Scientist: The target is a DUF3168 domain-containing protein from an unclassified Arthrobacter: MSDALVFPSSRAGLFALIDGTVHEGEPVTACYHLQVDSSASLQGPFPLVHIHGRGGTQGFIDRVERRTIDVYAEGEKAERVLQSITAFICGANIDTPAGFFDSITCDGTPEETDYPSDTLNQATATFMITARPIN

The starting antibody Fv, numbered sequentially along each chain, is: VH: EVQLLESGGGLVQPGGSLRLSCAASGFTISHYSMNWVRQAPGKGLEWVSSISGRSGSTYYADSLKGRFTISRDNSKNTLYLQMNSLRAEDTAVYYCARGSFNNPAIWGQGTLVTVSS VL: QSVLTQPPSASGTPGQRVTISCTGTSSDIGEDSEVSWYQQLPGTAPKLLIYGEDIFISGVPNRFSGSKSGTSASLAISGLRSEDFADYYCGTYNKRLHRTVFGGGTRLEIK

Here is the predicted structure of the unmutated complex.
Amino acid sequence: MSDALVFPSSRAGLFALIDGTVHEGEPVTACYHLQVDSSASLQGPFPLVHIHGRGGTQGFIDRVERRTIDVYAEGEKAERVLQSITAFICGANIDTPAGFFDSITCDGTPEETDYPSDTLNQATATFMITARPIN
Amino acid sequence: EVQLLESGGGLVQPGGSLRLSCAASGFTISHYSMNWVRQAPGKGLEWVSSISGRSGSTYYADSLKGRFTISRDNSKNTLYLQMNSLRAEDTAVYYCARGSFNNPAIWGQGTLVTVSS
Amino acid sequence: QSVLTQPPSASGTPGQRVTISCTGTSSDIGEDSEVSWYQQLPGTAPKLLIYGEDIFISGVPNRFSGSKSGTSASLAISGLRSEDFADYYCGTYNKRLHRTVFGGGTRLEIK
């Protein structure tokens, strides 16, 4: 019999909350991995939401995980989509198909970052996800 | 399709000068970092120089600073490397490369520079 | 000039897994750097094979993967095939100094 604590996956939780949802009039596509074509150009469909990052802390009975979300889209849409996602997912007592999370908070304001592309911009934000064990 | 085509290589005497060109197609050169990377015969890859995308800032390997100048002509979508005071150790194939996520990613076929008496 | 350290050669048999190491200083390989890997077939220009751990490049088989720990990075090739015979280079970009550094290269032979 295992004594190890088991926590819900924050990456899977964020994916389940975000993938296919509509922001700024556009359904978004979530991913764990980016795909680039033979010209080293990022493949869509856009808006594309990349969920990655690691880190966090494990307390006595809880875990706080740090995750980064990047949004790729044309023009100012990347930042606006990320702001909409942030408002949509952040909160307390969040139930997802991948598990229950005590809280999701944004660690800073979403911001557009410089991304070398003819057509795309990137926006990025960091989130702290708090969960208790499921066992 | 993204393509890079280097030209301007050839045989030159020590102390001479040469300008390499890299014609870019399929993308806007000023939106990307552009790089020169060289490879001496039988040797590994050596970064030479870069020019930042939108800012246009230039950077050089320490050993080459002052002898080589990277530039671009955005109206011709072309990258250049002006090489002065050439030495035998500059003999190499010179590659033009477009950056992706800050690393050289799309490479041309290279142009051979031979510095010999 | 700074050079990342790679073994000069590596070998394996078809179907096996091989790893190629790339070691640098903390300024070359660290938390803020992404390690790229390049394949150079004889007589050709280098080709980007891997960038970091979570970017997949179209046309590159998923049996190629990269990882990073501390000041070291590794290229792993599973299911070795005869067409994997090539020179492999690692590369990094230093954001503070705005320079790219390459490894010395590893010749991979398939026995």

Colleague: All structures and outcomes here are computed rather than measured, so real binding may differ.

Scientist: What does heavy F101M do? The phenylalanine, in CDR-H3, rests against target Leu34 and Tyr115.

Colleague: Predicted affinity falls sharply, and the antibody can't be placed reliably. Flexible methionine is probably a poor replacement for a flat ring.

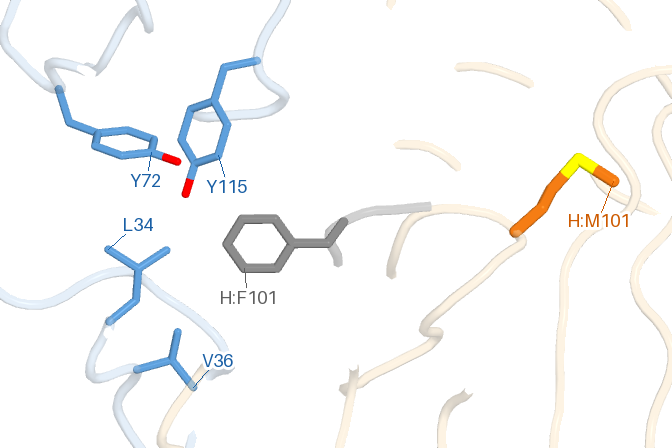
Heavy F101M is overlaid on the earlier pose, with the old side chain gray, the new one orange, and target Leu34, Val36, Tyr72 and Tyr115 blue. Dashes in these pictures mark polar contacts in a single prediction; only those that persist from model to model count as bonds in the text.

Scientist: And light I55E? That CDR-L2 isoleucine touches target Leu34 and Val36.

Colleague: There is a large fall in predicted affinity, with no dependable pose. Burying a charge against two hydrophobic side chains is likely costly.

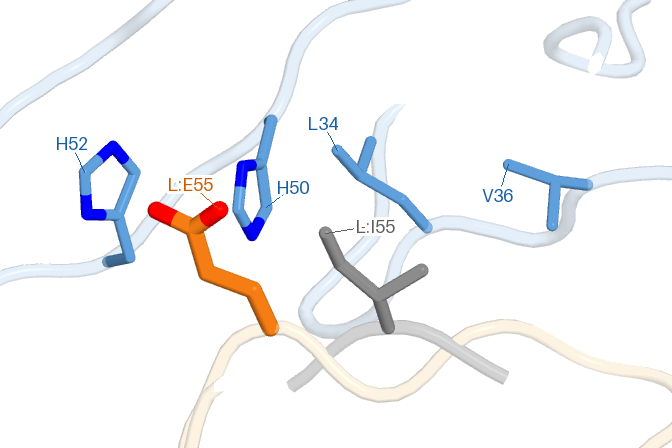
Light I55E is overlaid on the earlier pose near target Leu34 and Val36.

Scientist: Take heavy S100K/I106D with light D54Y. Heavy Ser100 hydrogen-bonds to the target's Ala40 backbone, and heavy Ile106 meets target Ser39 and Ala40. Light Asp54 touches target His33 and hydrogen-bonds to His50 and the Leu34 backbone.

Colleague: Predicted affinity falls. The pose is uncertain, and although each substitution could disrupt a contact, none can be singled out.

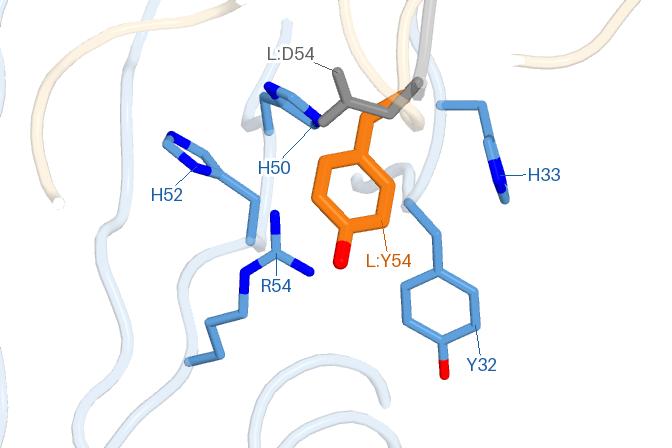
Light D54Y is shown with target His33 and His50.

Scientist: What about light D54P alone, at that same contact with target Leu34 and His50?

Colleague: This also lowers predicted affinity and leaves the placement unresolved. Proline lacks the carboxylate and may distort the backbone pairing.

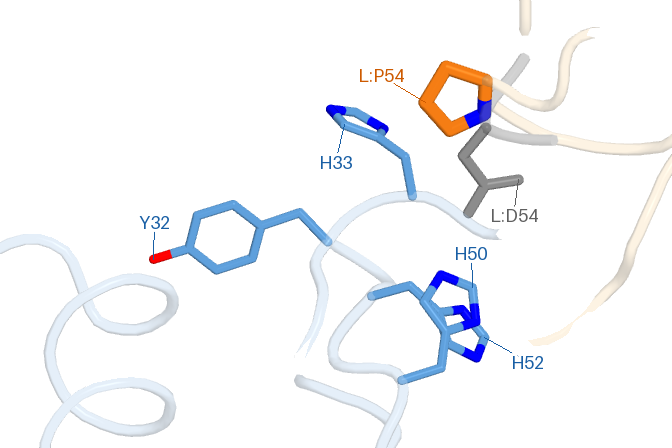
Light D54P appears near target His33 and His50.

Scientist: Heavy N102G changes a CDR-H3 asparagine that has no consistent target contact. Does it matter?

Colleague: Predicted affinity rises, making this the baseline. Glycine makes no lasting contact either, but light Glu53 gains a salt bridge to target Arg54. Perhaps a more flexible loop lets the antibody settle differently.

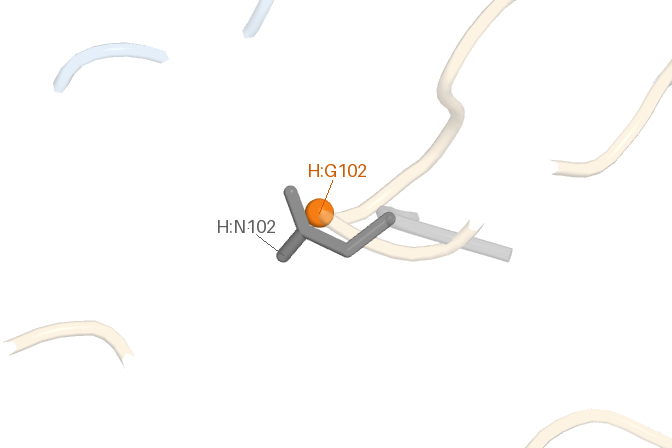
Heavy N102G is shown with no target residue close enough to draw.

Scientist: How about heavy Y32V? This CDR-H1 tyrosine lies along target Pro116, Ser117 and Asp118, hydrogen-bonding to the Asp118 backbone.

Colleague: It brings predicted affinity down. Valine keeps only the Pro116 contact, apparently lacking the reach and hydroxyl this loop favors, and contacts gained elsewhere don't compensate.

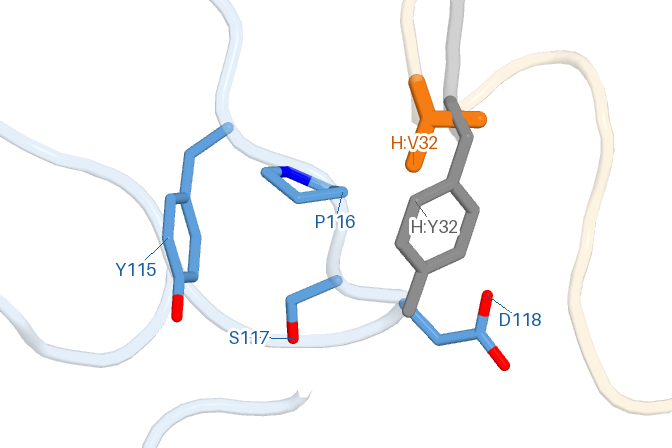
Heavy Y32V sits beside target Pro116, Ser117 and Asp118.

Scientist: Light E34R reverses a charge in CDR-L1, where the glutamate has no regular target partner. What happens?

Colleague: Predicted affinity rises, and the baseline takes the arginine. It grazes target His50, His52 and Asp70, while heavy His31 and Arg54 gain contacts with target Tyr115. A positive charge may suit the nearby target Asp70.

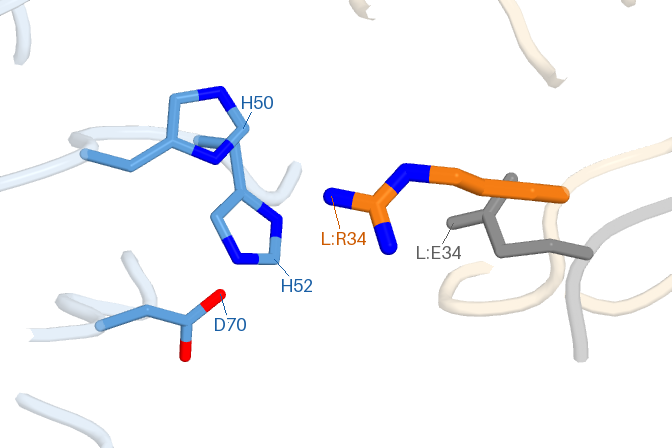
Light E34R is drawn with target His50, His52 and Asp70.

Scientist: Suppose light R34Y replaces that arginine, with its faint contacts to the histidines and aspartate.

Colleague: Then predicted affinity falls. Tyrosine brushes both target histidines but not Asp70, and heavy Arg54 loses its hydrogen bond to target Tyr115. That fits a role for the charge.

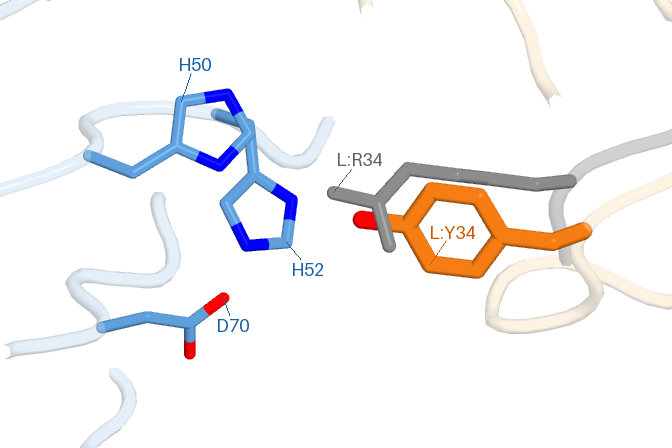
Light R34Y appears with target His50, His52 and Asp70.

Scientist: And light S58K? This CDR-L2 serine pairs its backbone with target Val36 and touches Asp37.

Colleague: Predicted affinity is about the same, so serine stays. Lysine keeps both contacts, presumably because backbone pairing here depends little on the side chain.

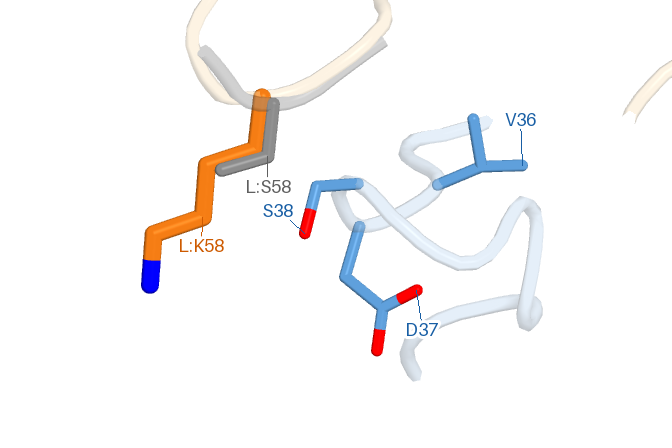
Light S58K lies near target Val36, Asp37 and Ser38.

Scientist: What does light R34P do where the arginine skims target His50, His52 and Asp70?

Colleague: It lowers predicted affinity. Proline has no persistent target contact, and several heavy-chain contacts rearrange. Lost charge and reach, or a stiffer loop, could be responsible.

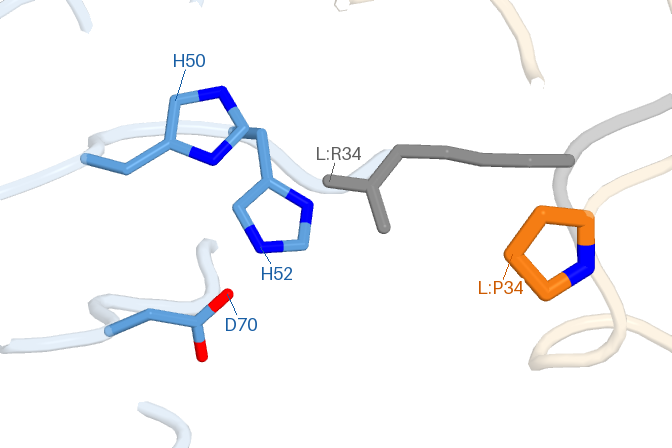
Light R34P is shown with target His50, His52 and Asp70.

Scientist: Heavy Phe101 now sits against target Leu34 and Tyr72. How does heavy F101I fare?

Colleague: Predicted affinity falls steeply, and no trustworthy pose emerges. Together with methionine, this suggests that the site needs the ring's shape as well as hydrophobicity.

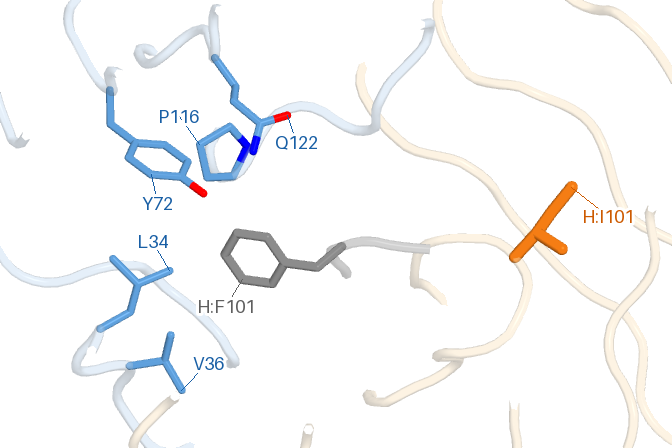
Heavy F101I is overlaid on the earlier pose near target Leu34 and Tyr72.

Scientist: Consider heavy S55A with light D54R/I57Y. Heavy Ser55, in CDR-H2, has no stable contact. Light Asp54 bonds to target Leu34 and His50, and light Ile57 touches target Val36.

Colleague: The fall in predicted affinity is large, and the complex is poorly defined. Light Asp54 is a suspect, since each design replacing it does worse, but its share isn't isolated here.

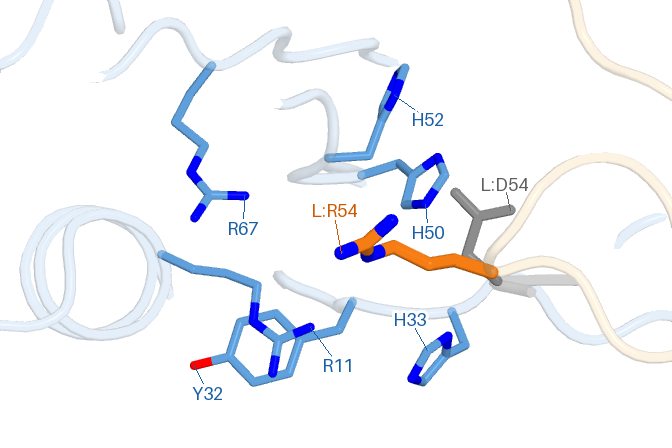
Light D54R is drawn with target Arg11, His33, His50 and Arg67.

Scientist: What about heavy S100L? The serine now only grazes target Ala40 and Asp114.

Colleague: Predicted affinity rises, so leucine joins the baseline. It lightly touches target Val36 and Ala40, and heavy Phe101 regains target Tyr115, amid other gains and losses. A nonpolar side chain may suit this patch, though such faint contacts explain little.

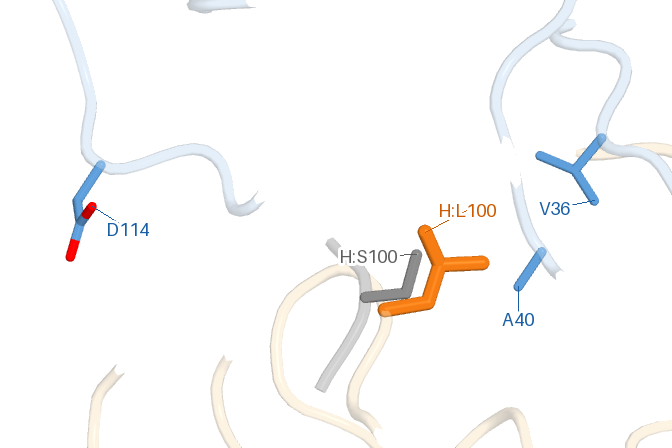
Heavy S100L appears with target Val36, Ala40 and Asp114.

Scientist: And heavy F27K/H31W/I106Y? Heavy Phe27 brushes target Asp118, heavy His31 touches target Ser117 and hydrogen-bonds to Asp118, and heavy Ile106 meets target Ser39 and Ala40.

Colleague: Predicted affinity hardly moves, and the baseline stands. Lysine skims target Asp37 and Ser41, tryptophan keeps histidine's packing without its hydrogen bond, and tyrosine meets target Ser38 and Ser39. New hydrogen bonds elsewhere may offset those lost at target Asp118.

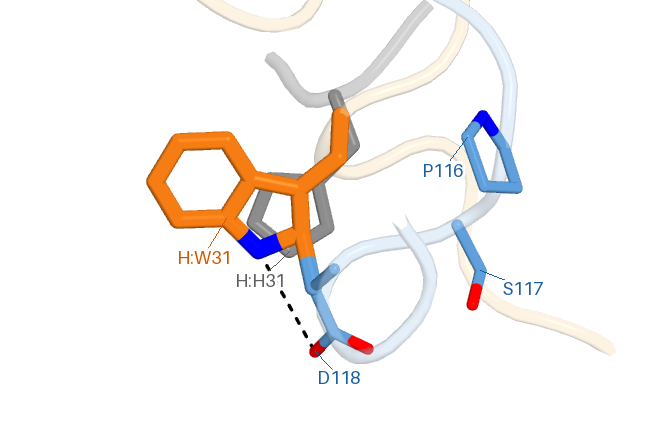
Heavy H31W sits by target Pro116, Ser117 and Asp118.

Scientist: Heavy Thr28, in CDR-H1, hydrogen-bonds through its backbone to target Asp118. What follows from heavy T28V?

Colleague: Predicted affinity stays roughly level, so the baseline is unchanged. Valine keeps the bond and adds packing against Asp118, but light Glu53 loses its salt bridge, possibly cancelling the gain.

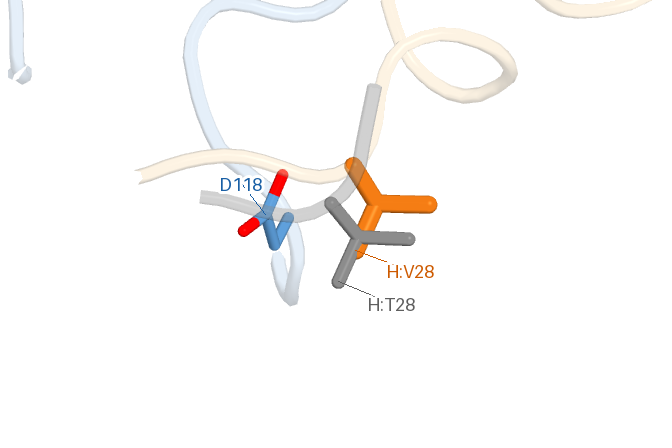
Heavy T28V is shown beside target Asp118.

Scientist: How about heavy T28V/N103Q with light F56E? Heavy Thr28 has that backbone bond, and heavy Asn103 has no regular contact. Light Phe56 lies against target His33 and Gln35 and pairs its backbone with Leu34 and Val36.

Colleague: Predicted affinity rises, and all three enter the baseline. Valine again adds packing, glutamine has no steady partner, and glutamate keeps phenylalanine's contacts. Heavy Arg54 gains a hydrogen bond to target Asn121, while some CDR-H1 packing is lost. Valine alone is neutral, so the gain probably involves the other substitutions, but the contacts don't say which.

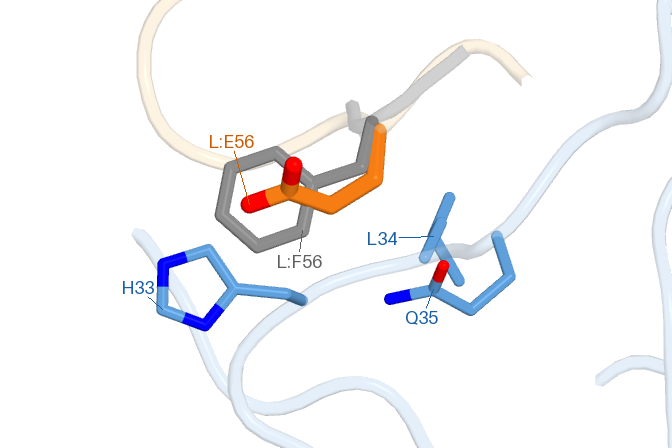
Light F56E lies alongside target His33, Leu34 and Gln35.

Scientist: And light Y93K, at a CDR-L3 tyrosine without sustained target contact?

Colleague: Predicted affinity is essentially unchanged, so tyrosine remains. Heavy Phe101 gains a backbone hydrogen bond to target Asp114, but lysine finds no partner, which may explain the indifference.

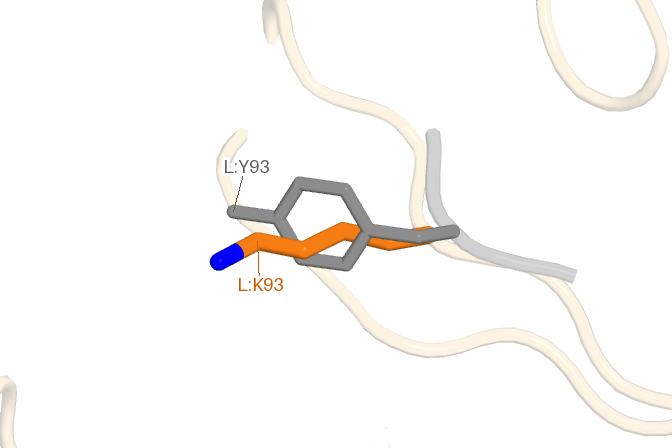
Light Y93K appears with no target residue near enough to draw.

Scientist: Which design comes out best overall?

Colleague: The one carrying heavy T28V/S100L/N102G/N103Q and light E34R/F56E. Its predicted affinity is far above the starting design's, and its interface is confidently modelled: VH: EVQLLESGGGLVQPGGSLRLSCAASGFVISHYSMNWVRQAPGKGLEWVSSISGRSGSTYYADSLKGRFTISRDNSKNTLYLQMNSLRAEDTAVYYCARGLFGQPAIWGQGTLVTVSS VL: QSVLTQPPSASGTPGQRVTISCTGTSSDIGEDSRVSWYQQLPGTAPKLLIYGEDIEISGVPNRFSGSKSGTSASLAISGLRSEDFADYYCGTYNKRLHRTVFGGGTRLEIK

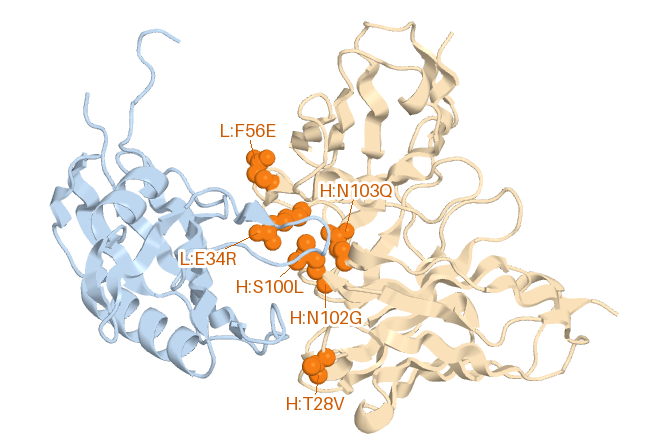
The whole final complex shows the target in pale blue, the antibody in pale orange, and side chains that differ from the start as orange spheres.

Scientist: So what does this target want from a binder?

Colleague: The predictions favor backbone pairing between light residues 54 to 58 and the target strand from Leu34 to Val36. Within that stretch, they favor light Asp54 facing target His50 and hydrophobic light Ile55 against the strand, while light positions 56 and 58 tolerate charge. They also favor aromatic rings at heavy Phe101, against target Leu34 and Tyr72, and at heavy Tyr32, along the target's Asp118 loop.

Around that core, predicted affinity benefits from arginine at light 34, leucine at heavy 100 and glycine at heavy 102, though these touch the target little or not at all. The predictions argue against trading either ring for an aliphatic side chain, putting an acid at light 55, or replacing light Asp54.